# Minibinder design against a UspA domain-containing archaeal protein

A phenylalanine on a helix, directly after an arginine, is the most distinctive feature of this site. The target is a UspA domain-containing protein from Candidatus Bathyarchaeota archaeon, a relative of the universal stress proteins. The binder is a minibinder of 65 residues.

Target: MKEGMKILVAYDGSTHADNALGEAVELARRFNGSTEVVHCSWEESEASSRELLNKKKEVLEEAGVKYTLRDERTERPGPRLVTIADYEGFDLVVMGTRGLGAARSLILGSVSSHVIEKCELPVLVVK

Starting design: DRPPRVGLLFFRDEDGGERFTFVRADDDGVPVVEVRSRTGGRLTEATLPLEEALRELIEAQLAAQ

Predicted structure:
């Protein structure tokens, strides 16, 4: 049996993404695993993206989990996240939701809907 | 009284079909999922910690590779 769970966290700085990161960290602790926190950006300042990710460094350090903070430059976050998840040895994708109630694609947002539709891994969507 | 919903877990079964289940917090705040099974035509429900359900899904995916 494989020990350790490698978790991909799609992070956009929203409250839902913060909640998703918290769940991923807790799972990583329980599985003796790791998290890779990926922020996809294109038009926003690189400094802004790095600042966003760096705010999570202290939280991850204090939680004592193995982690990587990754700034991914792409115009297409959904496809890029799927590629990362499917080809870089991840076991689970965790991301926030923007949806309300029923699991319709428009409520989930375009990135989460794409990941759910295309990714072969389990996807945990957190409110 | 029902605990607040934590989210949704989406996954693929062995036939490639998309499935999902609700993830809730139990009374201690631990994420749990409900698992449904059919035995002899009878539908039963059980609640598992999310951690346990994920172990089973990940192991099933490794075996299918």

All structures here are models, and every verdict on binding was computed from how a structure prediction model judged the interface; nothing was measured.

The phenylalanine is the target's Phe31, and its neighbor is Arg30. The site also includes a strand running through Val123, Leu124 and Val125 to Lys127, and a loop around Glu120. In the starting design, the binder's first strand paired with that target strand through backbone hydrogen bonds from Val6, Leu8 and Phe10. The binder's helix covered Phe31 and its surroundings with Glu51, Leu54 and Arg55. Each mutant below was made from the incumbent, the best design up to that point, and compared with it.

1. The first mutant carried E51A/R55N/E59M, all on the binder's helix. Its predicted binding was much weaker, and the starting design stayed the incumbent. Glu51 had packed against the target's Arg30 and Phe31, and Arg55 against Phe31, while Glu59 had made only marginal contact with Met1. The model could not place the mutant with confidence, so its new contacts are unknown. The shorter side chains at 51 and 55 probably offered less to Arg30 and Phe31, but the three mutations were not separated.

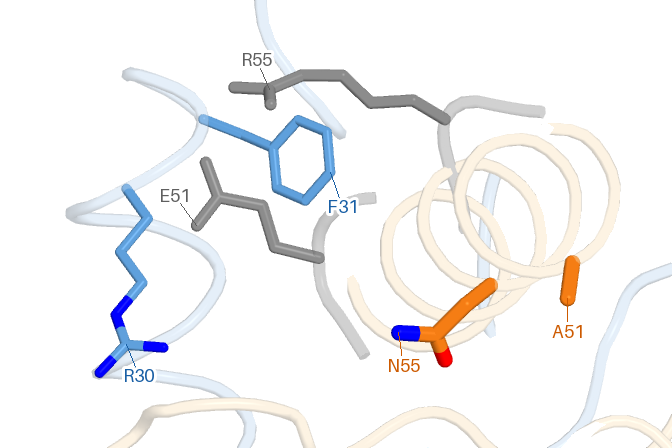
Close-up of E51A and R55N near the target's Arg30 and Phe31, with the old side chains in gray, the new ones in orange and the target's residues in blue; the mutant is laid onto the earlier pose. Each close-up shows one of several predicted models, with close polar atoms joined by dashes; a bond that most other predictions lack is treated as absent in the text.

2. E51Q changed the helix residue facing Arg30 and Phe31, by itself this time. It was predicted to be strongly deleterious, and the incumbent was kept. Glutamine is nearly the same size as glutamate but has no charge, so a less favorable pairing with the positive Arg30 may have contributed. That seems a thin explanation for so large a drop, and without a dependable pose for the mutant the contacts could not supply a better one.

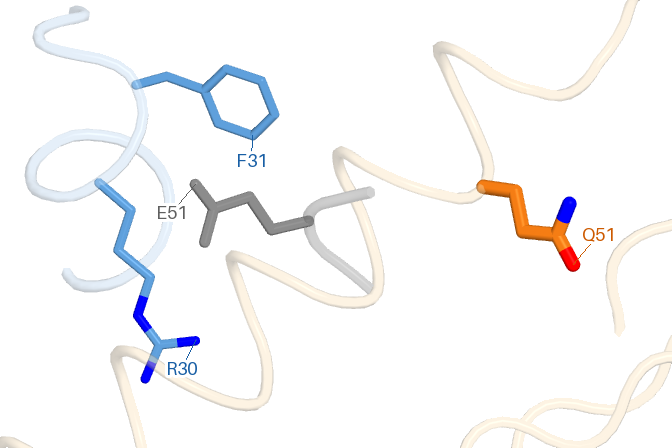
E51Q beside the target's Arg30 and Phe31, with the mutant laid onto the earlier pose.

3. R55Y put an aromatic residue at the helix position that rested on Phe31. Predicted binding was much weaker, so the incumbent did not change. Arg55 had packed on the target's Phe31, and what Tyr55 would touch is unclear, since the prediction gave no trustworthy arrangement. One likely factor is the loss of arginine's positive charge, which can interact favorably with an aromatic ring.

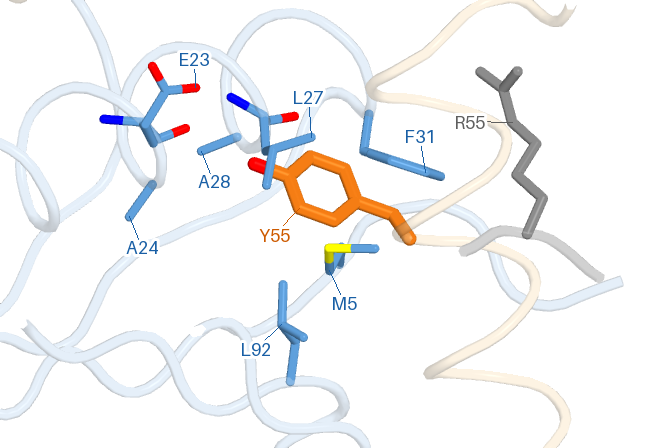
R55Y laid onto the earlier pose, with the target's Met5, Glu23, Ala24, Leu27, Ala28, Phe31 and Leu92.

4. R12I replaced a charged residue at the end of the binder's first strand with a greasy one. The mutation was predicted to be strongly deleterious, and the incumbent stood. Arg12 had done several jobs at once: its side chain hydrogen-bonded to the backbone of the target's Glu117 and Cys119, and it both packed against Glu120 and formed a salt bridge with it. Isoleucine can neither hydrogen-bond through its side chain nor pair with a negative charge, which probably explains much of the loss. The mutant's own pose was too uncertain to read.

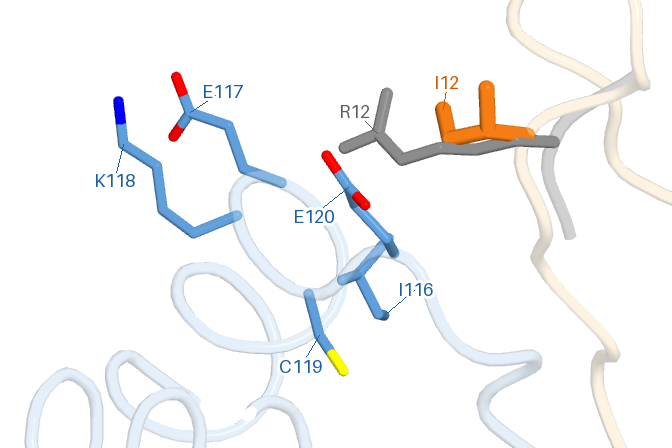
R12I near the target's Ile116, Glu117, Lys118, Cys119 and Glu120.

5. V6S/L54V/L57V trimmed one residue on the first strand and two on the helix. Predicted binding was weaker, though the drop was not among the largest, and the incumbent remained in place. Val6 had packed on the target's Glu23 and shared a backbone hydrogen bond with Lys127. Leu54 had packed on Met5, Leu27, Phe31 and Leu92, while Leu57 only grazed Pro122. Together the changes removed some hydrophobic surface, a plausible reason for the loss, but nothing showed which mutation mattered, and the new contacts could not be relied on.

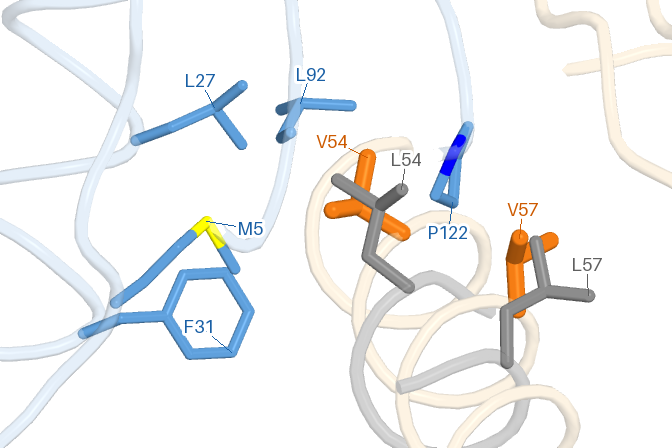
L54V and L57V, with the target's Met5, Leu27, Phe31, Leu92 and Pro122.

6. Q61I swapped a polar residue near the end of the helix for a hydrophobic one. It was predicted to be strongly deleterious, leaving the incumbent as it was. The side chain of Gln61 had hydrogen-bonded to the backbone of the target's Glu120. Isoleucine cannot make that bond, and its loss is the likeliest reason the contacts offer. No reliable pose emerged to show what Ile61 did instead.

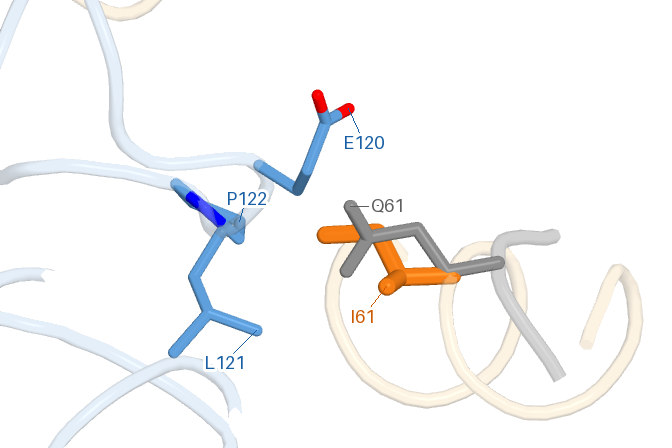
Q61I laid onto the earlier pose, near the target's Glu120, Leu121 and Pro122.

7. V6Q/P31K/R55E altered the first strand, the third strand and the helix together. Predicted binding was much weaker, and the incumbent held. Val6 had packed on the target's Glu23, Pro31 had come only just within reach of the same residue, and Arg55 had lain against Phe31. R55E reversed the charge beside that ring, which may have hurt, but the blame cannot be divided among three mutations. The model was again unsure how this mutant would sit.

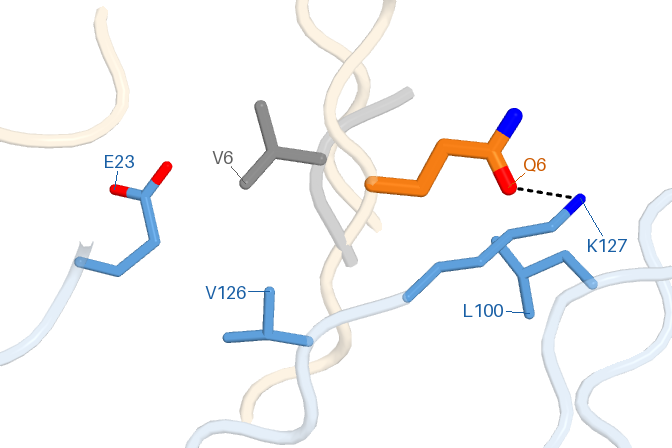
V6Q near the target's Glu23, Leu100, Val126 and Lys127.

8. V30L/R55W/I58V combined a third-strand mutation with two on the helix. Predicted binding was weaker, by a moderate margin, and the incumbent was retained. Val30 had no lasting contact with the target, Arg55 had packed on Phe31, and Ile58 had packed on Met5. Tryptophan, though large and aromatic, lacks arginine's positive charge, and that may have counted against it next to Phe31. The mutations were not tested apart, and the mutant's contacts remain unknown.

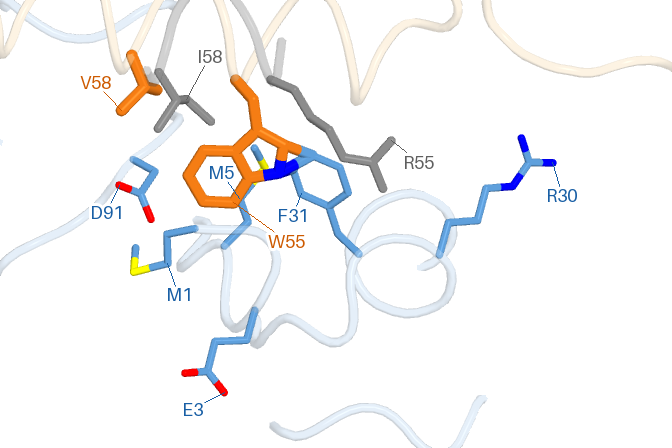
R55W and I58V, with the target's Met1, Glu3, Met5, Arg30, Phe31 and Asp91.

9. P3D placed a negative charge in the loop before the binder's first strand. Predicted binding was stronger, so the mutant carrying Asp3 became the incumbent. Neither Pro3 nor Asp3 made a steady contact with the target, and the contacts therefore do not explain the gain.

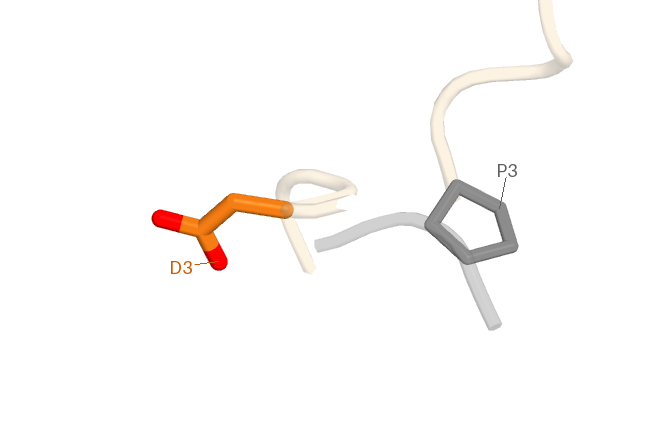
P3D, with the old binder laid onto the new pose and no target residue close enough to be drawn.

10. F10M replaced an aromatic residue in the middle of the first strand with a flexible hydrophobic one. It was predicted to be strongly deleterious, and the incumbent with Asp3 was kept. Phe10 had packed on the target's Ile116 and Val125 and shared a backbone hydrogen bond with Val123. Methionine is also hydrophobic, so the old contacts alone do not account for so large a loss, and the mutant had no secure pose to examine.

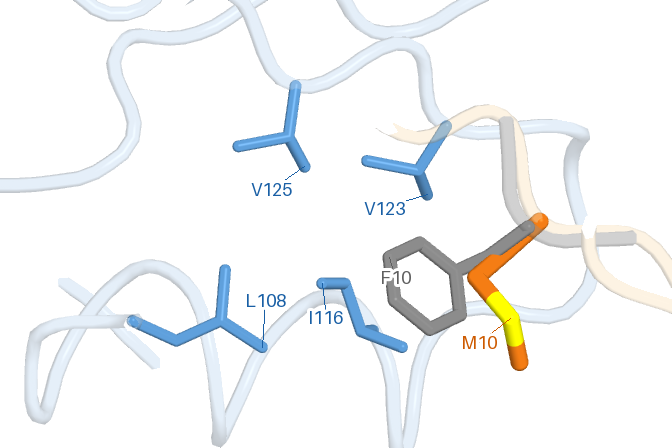
F10M near the target's Leu108, Ile116, Val123 and Val125.

11. L62R exchanged a hydrophobic residue for a positive one near the end of the helix. Predicted binding was much stronger, and this mutant, with Asp3 and Arg62, became the incumbent. Leu62 had packed only on the target's Lys2. Arg62 packed on Met1, hydrogen-bonded through its side chain to the backbone of Glu3 and Gly4, and formed a salt bridge with Asp91. The binder's Ile58 also gained contact with Met1. A positive side chain close to the negative Asp91 is a natural reason for the improvement.

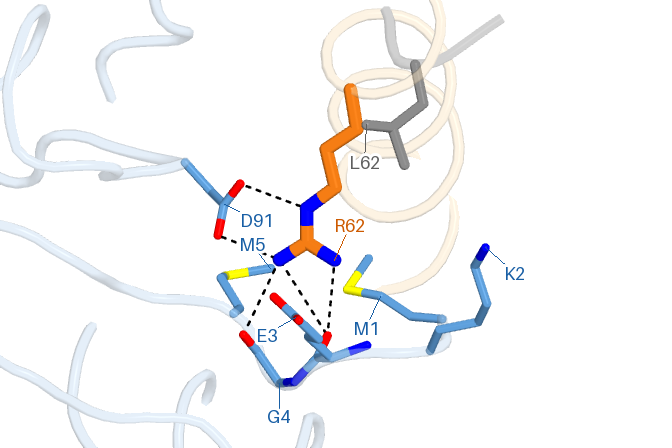
L62R, with the target's Met1, Lys2, Glu3, Gly4, Met5 and Asp91.

12. E51Q was tried again, now in the presence of Asp3 and Arg62. This time it was predicted to be neutral, and the incumbent was not replaced. Glu51 had packed on the target's Arg30 and Phe31 with a salt bridge to Arg30. Gln51 kept the packing and traded the salt bridge for a hydrogen bond to Arg30, which was probably enough to compensate. Elsewhere, the binder's Leu57 gained contact with Pro122 while Val6 lost its contact with Glu23.

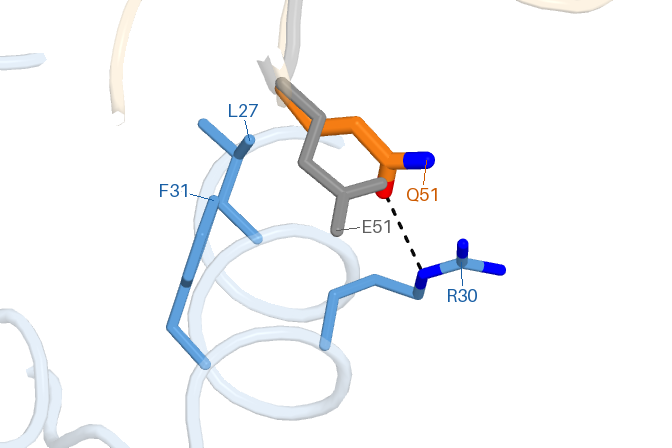
E51Q near the target's Leu27, Arg30 and Phe31.

13. E59I/Q61G/R62I changed three residues toward the end of the helix. Predicted binding was much weaker, and the incumbent stayed. Gln61 had hydrogen-bonded to the backbone of the target's Glu120 and packed on Leu121; Arg62 had held Met1, Glu3, Gly4 and Asp91. Glu59 had been a bystander near Met1. None of the three replacements made a lasting contact, and Ile58 also lost Met1, although the binder's Phe11 gained Pro122. Losing the polar and charged partners at 61 and 62 together is a likely cause, but the share of each is unknown.

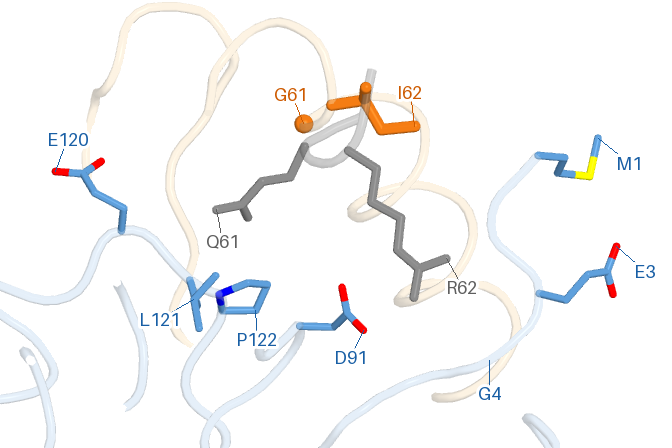
R62I and Q61G, with the target's Met1, Glu3, Gly4, Asp91, Glu120, Leu121 and Pro122.

14. D1S/R5Q/L9D altered two residues in the opening loop and one on the first strand. The combination was predicted to be strongly deleterious, so the incumbent was unchanged. Asp1 had touched nothing consistently, and Arg5 had sat near the target's Lys127, a residue of like charge. Leu9 had packed on Leu124. Putting a charged aspartate against that hydrophobic leucine is the most suspect step, although it was not tested separately and the mutant's placement was doubtful.

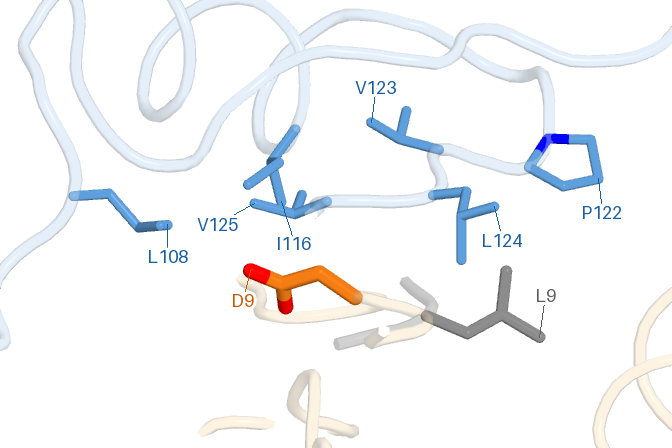
L9D near the target's Leu108, Ile116, Pro122, Val123, Leu124 and Val125.

15. R5A removed the positive side chain in the loop before the first strand. It was predicted to be neutral, and the incumbent was carried on with Arg5 intact. Arg5 had been close to the like-charged Lys127 of the target; Ala5 made a hydrogen bond to Lys127 through its backbone. The binder's Leu57 also gained Pro122, but Asp3 lost a salt bridge with Lys127 and Val6 lost its packing on Glu23. These gains and losses may simply have offset one another.

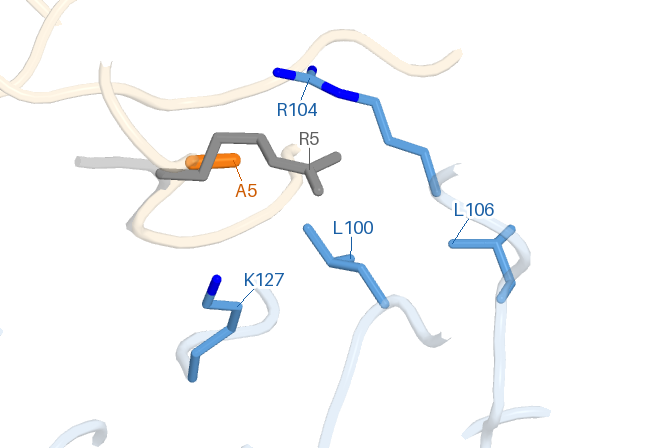
R5A, with the target's Leu100, Arg104, Leu106 and Lys127.

16. F10A/L54V/I58V made three hydrophobic residues smaller, one on the first strand and two on the helix. Predicted binding was stronger, and the mutant became the incumbent, adding these mutations to Asp3 and Arg62. Ala10 gave up Val125 but kept its packing on the target's Ile116 and its backbone hydrogen bond with Val123. Val54 still packed on Met5, Leu27 and Leu92, and Val58 on Met1, Met5 and Asp91. Phe11 gained Pro122, Glu51 gained Leu27, and Glu52 formed a salt bridge with Arg30, while Val6 lost Glu23. The smaller side chains may have relieved crowding, but which of them helped was not resolved.

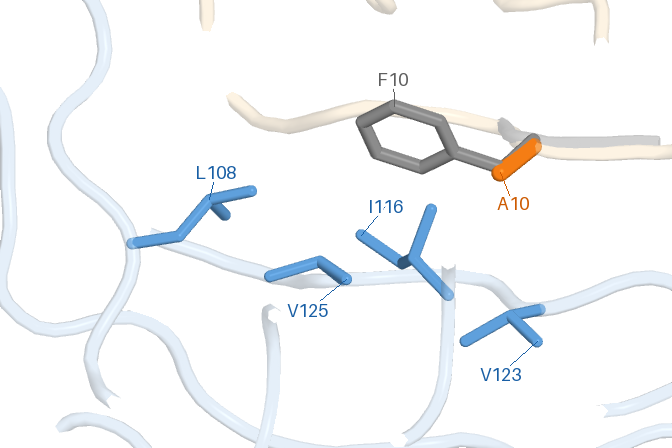
F10A near the target's Leu108, Ile116, Val123 and Val125.

17. E51Q was made once more, on the incumbent with the smaller residues at 10, 54 and 58. It was predicted to be neutral, and the incumbent kept its glutamate. Both side chains packed on the target's Leu27, Arg30 and Phe31. The salt bridge from Glu51 to Arg30 became a hydrogen bond from Gln51, and the binder's Glu59 gained packing on Met1. With the packing preserved, a polar contact to Arg30 probably served about as well as a charged one.

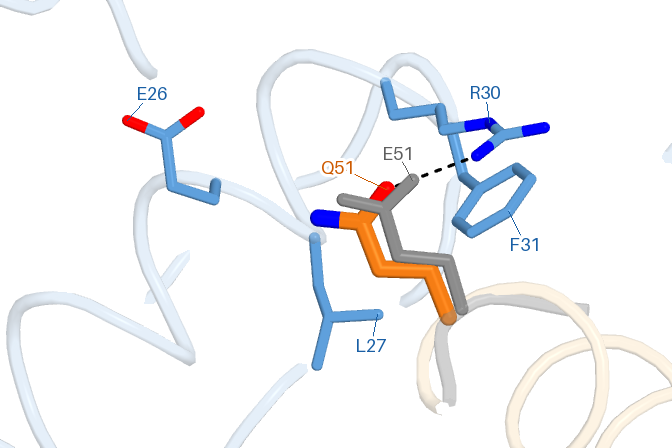
E51Q, with the target's Glu26, Leu27, Arg30 and Phe31.

The best design overall was therefore the mutant from trial 16, which differed from the start by P3D/F10A/L54V/I58V/L62R. Its predicted binding was much stronger than that of the starting design, and the model was confident of its interface.

Final design: DRDPRVGLLAFRDEDGGERFTFVRADDDGVPVVEVRSRTGGRLTEATLPLEEAVRELVEAQRAAQ

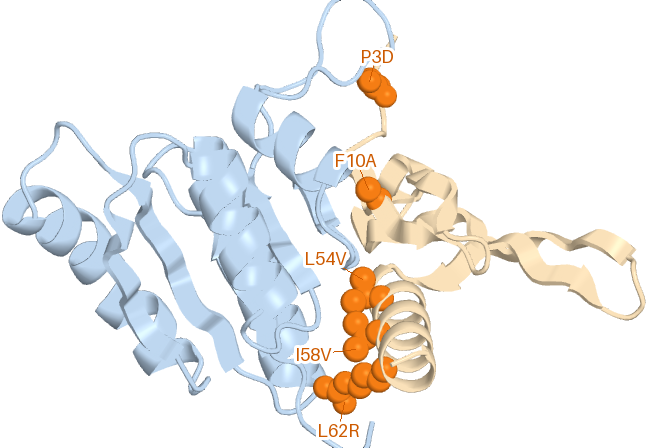
The whole final complex, with the target in pale blue, the binder in pale orange and the side chains that differ from the start as orange spheres.

**What this target wants from a binder**

The predictions favored a first strand that pairs with the target's Val123, Val125 and Lys127 through its backbone. On that strand, position 9 appeared to want a hydrophobic residue against Leu124; aspartate there was part of a failed combination. Position 10 needed no large side chain in the final design, where alanine sufficed alongside valines at 54 and 58, yet methionine did badly in an earlier one. Position 12 called for arginine, to reach the backbone of Glu117 and Cys119 and lie against Glu120.

On the helix, position 55 favored arginine over Phe31: tyrosine failed alone, and asparagine, glutamate and tryptophan all failed in company. Position 61 favored glutamine, which can hydrogen-bond to the backbone of Glu120. Position 62 gave the clearest gain, with arginine reaching Asp91 and the backbone of Glu3 and Gly4. Small hydrophobic residues suited 54 and 58 in the final design, although the valines were never tested singly. Position 51 needed a polar partner for Arg30; glutamate was the safer choice, because glutamine was neutral twice but strongly deleterious in the starting design.

The predictions advised against greasy replacements for Arg12 and Gln61, and probably for Arg62, whose loss was tested only in company. Position 5 tolerated alanine, and aspartate at position 3 helped for reasons the contacts left open.